# Side-chain swaps in a minibinder against ferrous iron transport protein A

The target is ferrous iron transport protein A from Eubacteriales: MSLVEAKVGSVYRVTQMLVEQKILRRLEALGILEGTRIEILNRKRNGATIIKVRGARWALGSDIASGINLEDYTA

The starting binder has 91 residues: HPAGEVYSITIIVKIKELDKEMEKRIINLAFELYDYGKELFKKGVSIEEVANKLVELVKERGFELEGKAIVNGKPVKPKSPKAVPLKVIFV

Folding the sequences together gives this model.
Amino acid sequence: MSLVEAKVGSVYRVTQMLVEQKILRRLEALGILEGTRIEILNRKRNGATIIKVRGARWALGSDIASGINLEDYTA
Amino acid sequence: HPAGEVYSITIIVKIKELDKEMEKRIINLAFELYDYGKELFKKGVSIEEVANKLVELVKERGFELEGKAIVNGKPVKPKSPKAVPLKVIFV
């Protein structure tokens, strides 16, 4: 499932990033890779999502979130 | 702004303690930074000026920064255990 559909309060692992290559390289440089642990902290109806990655809080929109596929972290 | 580009602004805020109330304040701050920054970014404001405006907002909300805002930087570790990085991401 994509990050857009991820449940608030749950923890996931990134499985795929289905975005254009330039965006992919930027996300990787910022520290999001396949296998990255992501916790969903909150979401607003406008599509803004707050995630936690290695102690940092990231705010991102549905345009990026829709390109990030996840699986349950504890699987 | 060029199509397909991802821009980020990282602001590290100092906190006294990361309890439930501070966590809510941090999350709310992150939402405000995103909403305001996206609005400015969509209007064509340069990413450096967006960063300046976000720093002003952080201070207006009663937070102190650790260091300077970082535009499109690498992942950073806070120098203090009582500092939290906030990243806002724009396309």
């Amino acid at each position: 499932m994509s990050l857009v559909e991820a449940k608030v309060g749950s923890v996931y692992r990134v499985t795929q990033m289905l975005v254009e290559q330039k965006i992919l390289r930027r996300l990787e440089a910022l520290g999001i890779l396949e296998g990255t642990r992501i916790e969903i902290l909150n979401r607003k109806r406008n599509g803004a999502t707050i995630i936690k990655v290695r102690g940092a809080r990231w705010a991102l929109g549905s345009d990026i979130a829709s390109g990030i596929n996840l699986e349950d972290y504890t699987a | 702004h060029p199509a397909g580009e991802v821009y980020s602004i990282t602001i590290i805020v100092k906190i006294k303690e990361l309890d439930k109330e501070m966590e809510k304040r941090i999350i709310n701050l992150a939402f405000e930074l995103y909403d305001y920054g996206k609005e400015l970014f969509k209007k064509g404001v340069s990413i450096e000026e967006v960063a300046n405006k976000l720093v002003e907002l952080v201070k207006e909300r009663g937070f102190e920064l650790e260091g300077k805002a970082i535009v499109n930087g690498k992942p950073v570790k806070p120098k203090s255990p009582k500092a939290v990085p906030l990243k806002v991401i724009f396309v």

The site centers on a target strand running from Ala56 to Leu60, which pairs with the binder's third strand through backbone hydrogen bonds. On one side, the binder's first helix covers the target's Leu41, Ala48 and Ile50 and forms salt bridges with its Lys44 and Arg57. On the other, binder loops and the first strand meet a target helix carrying Ile23, Arg26, Ala29 and Leu30.

All structures and binding changes here are computed predictions, and none is confirmed by measurement. Each variant is built on the best design so far and compared with it.

## Ser8Met and Ile89Asn

Binder Ser8 touches target Leu30, while Ile89, on the pairing strand, rests against the target's Trp58, Leu60 and Ile64 and bonds to its Ala59 backbone. Is the Ser8Met, Ile89Asn variant a downgrade from the starting design?

Yes, it is a predicted downgrade and is set aside. Met8 adds a contact with target Trp58, but Asn89 loses both that tryptophan and the backbone bond. A polar amide probably suits this greasy patch poorly, though either swap could be responsible.

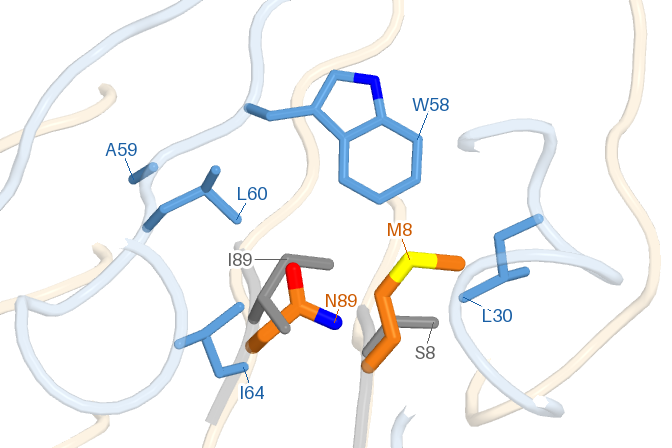
Ile89Asn and Ser8Met, with old side chains in gray, new ones in orange, and target Leu30, Trp58, Ala59, Leu60 and Ile64 in blue. In every panel, a dashed line is a polar contact in that particular model; the text goes by what most predictions agree on, which may be fewer bonds.

## Lys87Asn and Ile89Val

Binder Lys87 lies against target Trp58 and pairs with the backbone of Arg57 and Ala59, beside the hydrophobic patch under Ile89. How would binding shift with Lys87Asn and Ile89Val?

It is predicted to strengthen, and both swaps carry forward. The new residues keep the old contacts, which leaves the gain largely unexplained. Unlike asparagine, valine at position 89 stays nonpolar and favors strand geometry, which may help preserve the pairing.

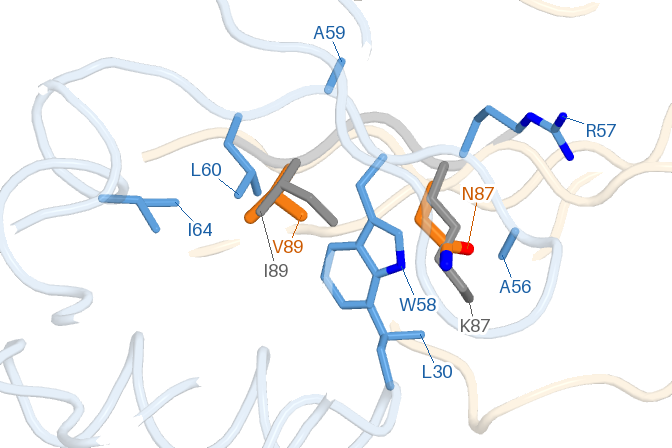
Ile89Val and Lys87Asn beside the target's Ala56 to Leu60 strand and Ile64.

## Tyr34Arg and Asn72Arg

Tyr34, in the binder's first helix, covers target Ala48, Ala59, Leu60 and Gly61, while binder loop residue Asn72 contacts target Arg26. What is the expected outcome of Tyr34Arg with Asn72Arg?

Predicted binding is severely impaired, and the variant finds no reliable position on the target. One arginine would bring charge to an uncharged surface and the other would face a like charge, so either could be the cause.

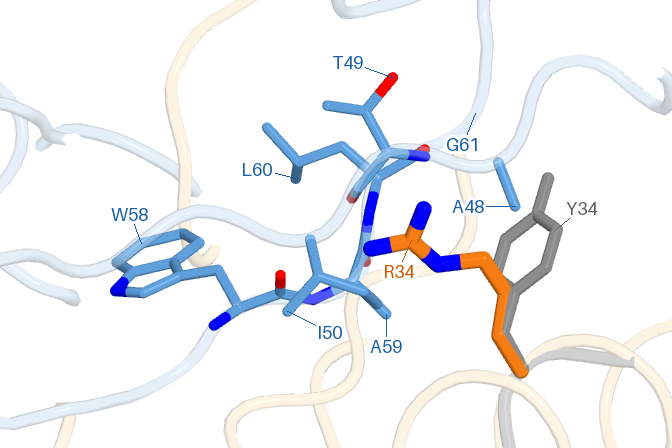
Tyr34Arg, overlaid on the earlier design's pose, near target Ala48, Ala59, Leu60 and Gly61.

## Tyr34Leu and Leu86Asp

Binder Tyr34 spans the small target residues Ala48, Ala59 and Gly61, whereas Leu86, on the pairing strand, only grazes target Arg57. Should Tyr34Leu with Leu86Asp count as a downgrade?

Yes, a large one is predicted, with no trustworthy model of the complex. Leucine may cover this surface less well than a flat ring, and aspartate may unsettle the strand.

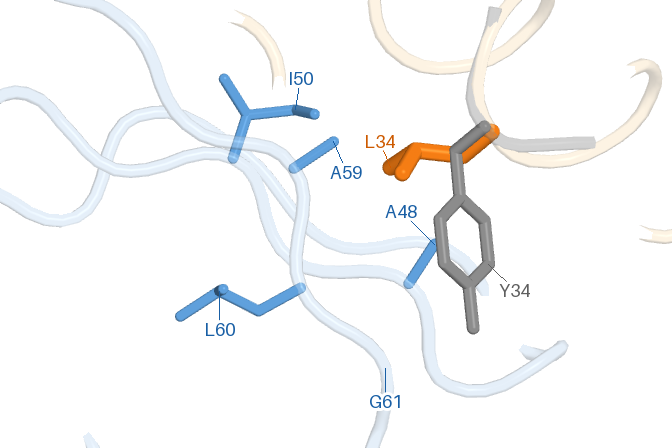
Tyr34Leu, placed on the earlier design's pose, with target Ala48, Ile50, Ala59, Leu60 and Gly61.

## Leu18Gln and Ile27Phe

In the binder, loop residue Leu18 brushes target Arg57, and helix residue Ile27 nestles against target Leu41, Asn42 and Ile50. What would happen to binding with Leu18Gln and Ile27Phe?

It is expected to weaken. Phe27 retains only target Asn42, and binder Tyr34 loses target Ala59 and Leu60. The ring may fit poorly where isoleucine sits and nudge the helix, although Leu18Gln could also contribute.

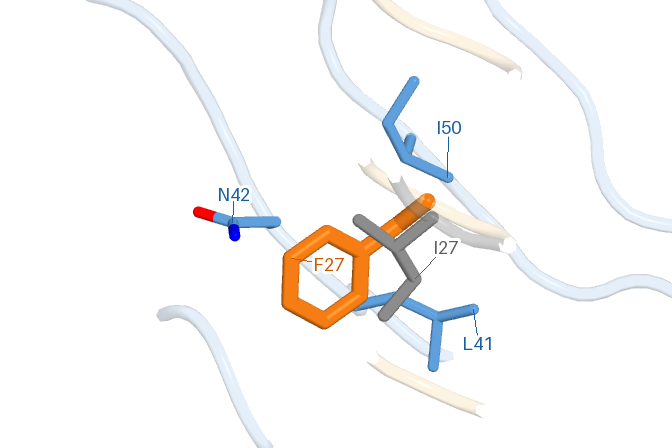
Ile27Phe beside target Leu41, Asn42 and Ile50.

## Ile26Val and Leu86Lys

Ile26, in the binder's first helix, leans on target Arg57, which binder Leu86 scarcely reaches. What outcome should we expect from Ile26Val with Leu86Lys?

Modelled binding is far poorer, and no dependable bound arrangement emerges. Valine offers less surface to the arginine, while lysine puts a like charge near it. Losing Leu86 might also disturb the binder's own fold.

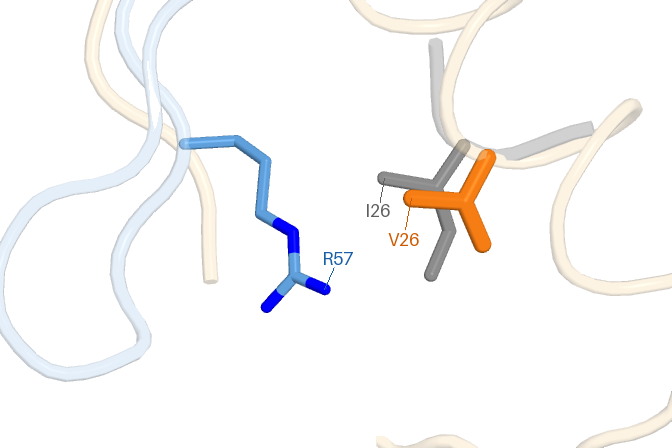
Ile26Val, superimposed on the earlier design's pose, with target Arg57.

## Val6Asp and Asp35Pro

Binder loop residue Val6 touches target Lys22, Ile23 and Arg26. In the first helix, Asp35 makes a salt bridge to target Lys44 and a hydrogen bond to Asn46. Is Val6Asp with Asp35Pro a step down?

Yes, according to the prediction. Neither new residue holds a lasting contact, although binder Tyr7 picks up target Lys22. Position 6 may need nonpolar surface despite the positive charges nearby, and proline both removes the salt bridge and tends to distort helices.

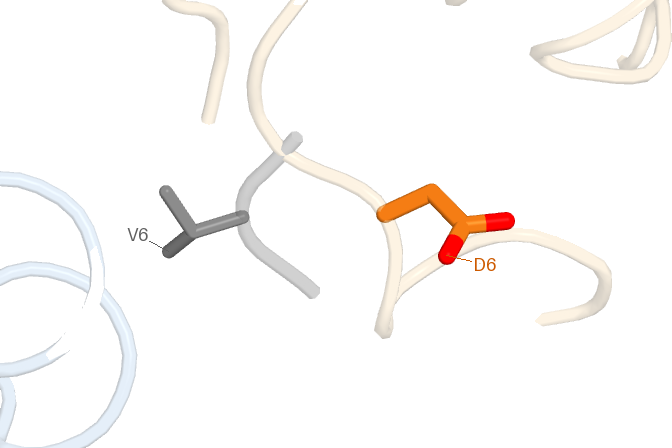
Val6Asp, with the old binder laid onto the new pose and no target residue near enough to draw.

## Ala30Leu

Ala30, in the binder's first helix, touches only target Ile50. How would binding respond to Ala30Leu?

It is predicted to strengthen, and the swap joins the best design so far. The leucine keeps target Ile50 and also reaches Arg57, Trp58 and Ala59. As the only swap, it earns the credit, probably by filling space that alanine leaves between the binder helix and the target strand.

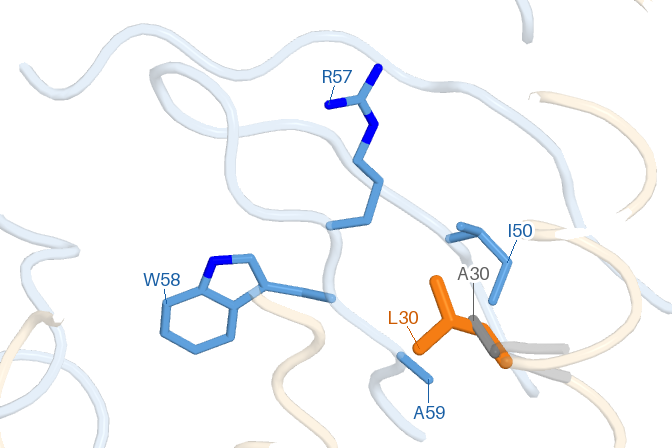
Ala30Leu among target Ile50, Arg57, Trp58 and Ala59.

## Phe31Tyr and Asp35Ser

Binder Phe31 lies across target Asn42, Arg43, Lys44, Ala48 and Ile50, and one helical turn later Asp35 pairs with the same lysine. What is the expected result of Phe31Tyr with Asp35Ser?

Computed binding is much worse, and the binder cannot be placed with any certainty. The added ring hydroxyl may be hard to accommodate, or the lost negative charge may be costly, but there are no contacts to decide between these ideas.

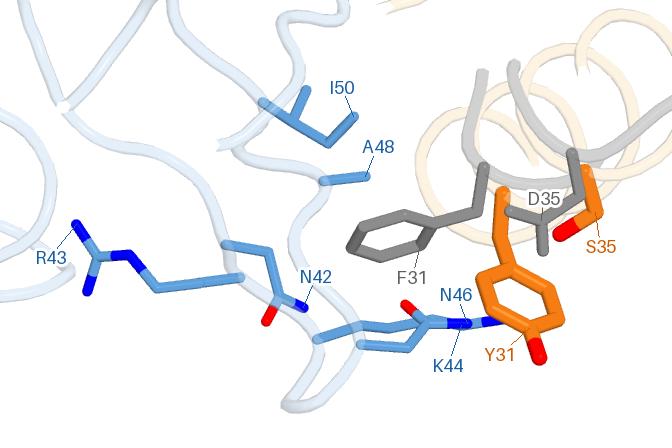
Phe31Tyr and Asp35Ser, overlaid on the earlier design's pose, near target Asn42, Lys44, Asn46, Ala48 and Ile50.

## Ile47Val and Pro75Ala

Ile47, in the binder's second helix, has no persistent target contact, while loop residue Pro75 sits against target Ala29 and Leu30. Should Ile47Val with Pro75Ala be considered a downgrade?

No, it is a predicted upgrade, and both swaps stay. Ala75 still touches target Leu30 and gains a backbone hydrogen bond with Ala29, while binder Ser8 now hydrogen-bonds to target Arg26. Alanine has the backbone NH that proline lacks, a plausible source of the gain, though a role for Val47 cannot be excluded.

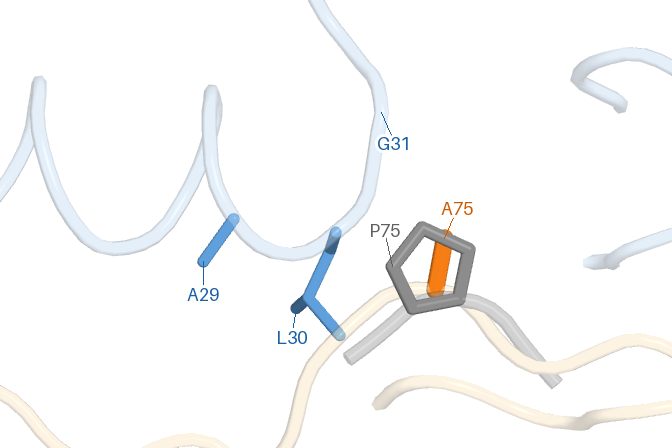
Pro75Ala beside target Ala29, Leu30 and Gly31.

## Ser8Glu and Lys74Leu

Binder Ser8 hydrogen-bonds to target Arg26, and loop residue Lys74 skims target Ala29 and Leu30. How would binding shift if the binder took on Ser8Glu and Lys74Leu?

It is expected to weaken. Leu74 settles against target Ala29, but Glu8 gives up the arginine and lies against target Leu30. Glutamate may be too long to reproduce serine's bond, leaving its charge beside a nonpolar side chain.

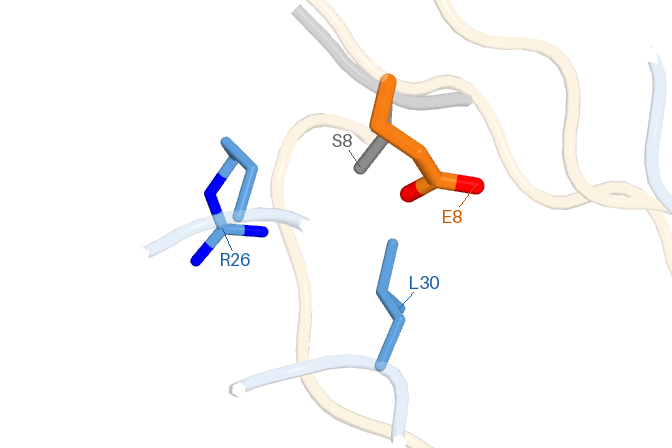
Ser8Glu with target Arg26 and Leu30.

## Phe31Leu and Val88Ile

Binder Phe31 covers target Asn42 through Lys44 as well as Ala48 and Ile50, while strand residue Val88 hardly meets target Ala59. How is Phe31Leu with Val88Ile expected to compare with the best design so far?

Predicted binding is comparable, and the swaps are not adopted. Leu31 keeps only target Ala48 and Ile50, and Ile88 remains peripheral. This suggests that the nonpolar pair supplies much of what position 31 needs.

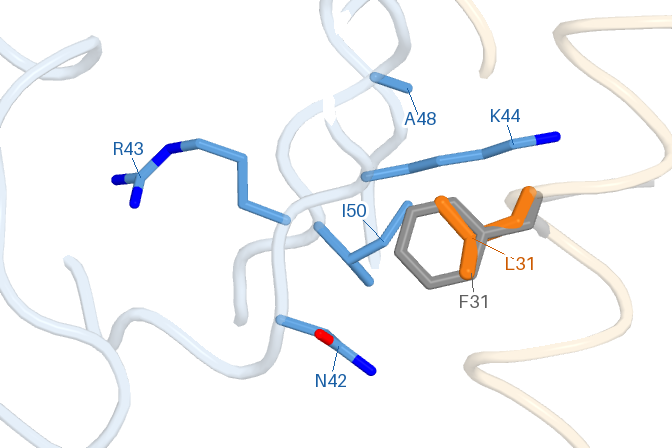
Phe31Leu near target Asn42, Arg43, Lys44, Ala48 and Ile50.

## Ala75Thr

Binder Ala75 bonds to the backbone of target Ala29 and touches the neighboring Leu30. Is Ala75Thr a downgrade?

No, it is essentially a lateral move in the prediction, so alanine remains. Thr75 makes the same contacts, consistent with the backbone NH mattering more here than the choice of small side chain.

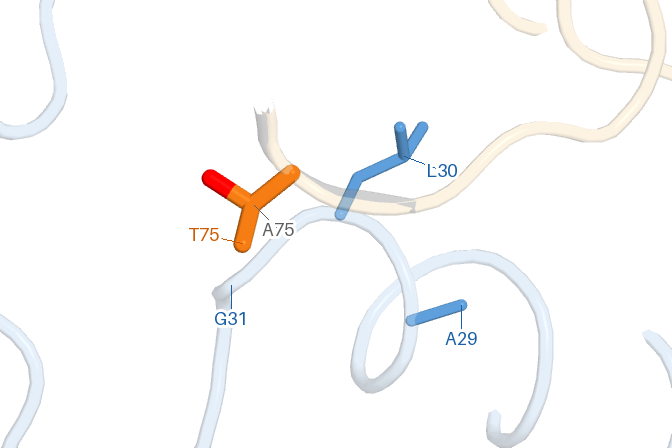
Ala75Thr next to target Ala29, Leu30 and Gly31.

## Leu18Pro

Binder Leu18 makes only glancing contact with target Arg57. How would Leu18Pro affect binding?

No real shift is predicted, and leucine is retained. Pro18 has no stable target partner, while binder Val84 gains contact with target Arg57. This loop position probably contributes little to the interface.

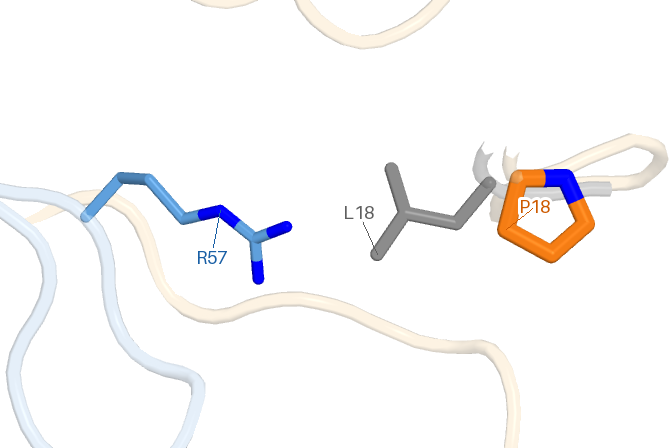
Leu18Pro with target Arg57.

## Ala75Pro and Asn87Lys

Binder Ala75 bonds to target Ala29, and Asn87 touches target Leu30 and Trp58 while pairing with the target strand. What should we expect from Ala75Pro with Asn87Lys, which restore two starting residues?

Predicted binding is impaired. Lys87 keeps the strand pairing and bonds to the backbone of target Leu30, but Pro75 loses its hydrogen bond, and binder Ser8 and Gly73 lose theirs to target Arg26. This again points toward a backbone NH at position 75, without isolating it.

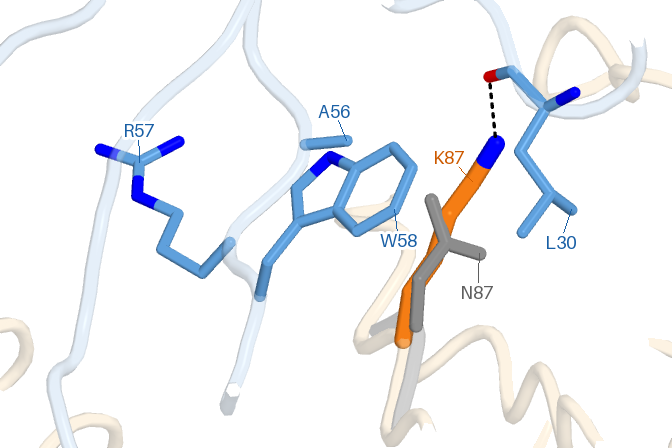
Asn87Lys beside target Leu30, Ala56, Arg57 and Trp58.

## Leu86Tyr

Leu86, on the binder's pairing strand, is at the very edge of contact with target Arg57. Does Leu86Tyr amount to a downgrade?

Yes, a downgrade is predicted. Tyr86 now lies against the arginine, but binder Ile26 loses its own contact there, and binder Leu30 loses target Trp58. The ring may gain its place by crowding the helix.

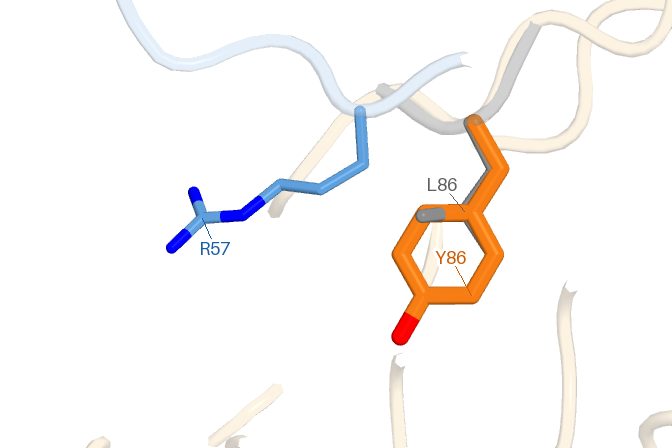
Leu86Tyr with target Arg57.

## Leu30Tyr and Asn72Tyr

Binder Leu30 sits among target Ile50, Arg57, Trp58 and Ala59, while Asn72 meets target Arg26 through packing and a backbone hydrogen bond. How would binding change with Leu30Tyr and Asn72Tyr?

It is predicted to weaken sharply. The binder shifts, Tyr30 retains only target Ala59, and Tyr72 touches target Arg26 without the bond. The salt bridge from binder Glu23 to target Arg57 also breaks. One or both rings are probably too bulky for the original fit.

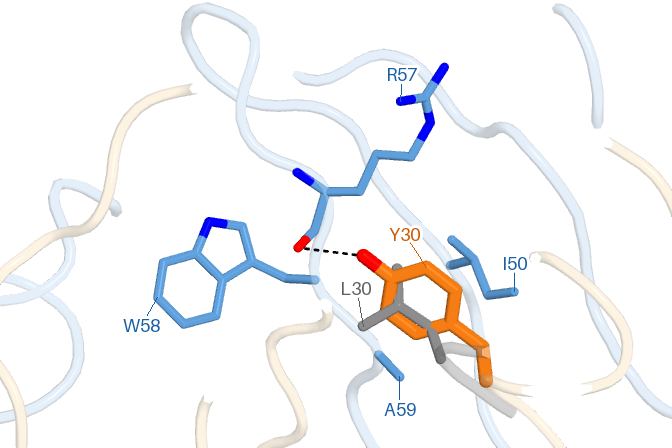
Leu30Tyr with target Ile50, Arg57, Trp58 and Ala59.

## Leu30Phe and Asn72Ser

Binder Leu30 links target Ile50 with Arg57 through Ala59, and Asn72 rests on and bonds to target Arg26. What is the expected outcome of Leu30Phe with Asn72Ser?

Modelled binding is greatly impaired. Phe30 keeps leucine's partners, and Ser72 keeps the hydrogen bond but loses the packing. Binder Tyr34, Asp35 and Asn87 also shed contacts. These changes hardly explain so large a drop, though a strained aromatic fit or the loss of Asn72 may contribute.

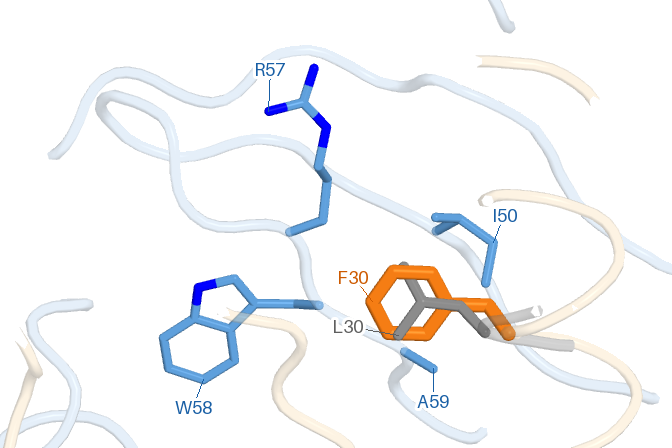
Leu30Phe among target Ile50, Arg57, Trp58 and Ala59.

## The resulting design

The best design overall carries Ala30Leu, Ile47Val, Pro75Ala, Lys87Asn and Ile89Val: HPAGEVYSITIIVKIKELDKEMEKRIINLLFELYDYGKELFKKGVSVEEVANKLVELVKERGFELEGKAIVNGKAVKPKSPKAVPLNVVFV

It is predicted to bind far better than the starting design, and its interface is modelled with confidence.

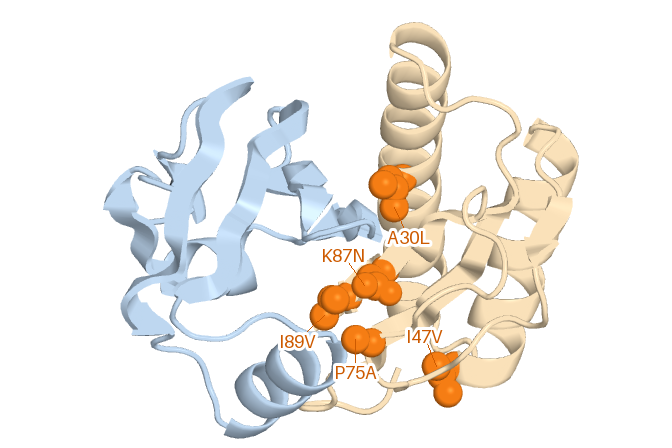
The final complex, with the target in pale blue, the binder in pale orange and side chains that differ from the start as orange spheres.

## What this target wants from a binder

The predictions favor a binder strand that pairs with the backbone of target Arg57 and Ala59 through positions 85, 87 and 89. Asn87 and Val89 do well together, with the nonpolar valine facing target Trp58 and Ile64.

On the binder's first helix, they favor medium-sized aliphatic side chains: Ile26, Ile27 and, most clearly, Leu30. Position 31 appears to accept phenylalanine or leucine over target Ala48 and Ile50. Binder Tyr34 covers the small residues nearby, while Glu23 and Asp35 supply negative charges for target Arg57 and Lys44.

Against the target helix, they favor the binder's nonpolar Val6, small polar Ser8 and Asn72 near target Arg26, and a residue with a backbone NH at position 75, such as alanine or threonine.

The predictions disfavor replacing binder Leu86 with tyrosine. They also caution against aromatic rings at binder positions 27 and 30, tyrosine at 31, charge at 6, 8 or 86, a polar residue at 89, and giving up Tyr34, Asp35 or Asn72. These cautions are less certain, because each comes from swaps made in pairs.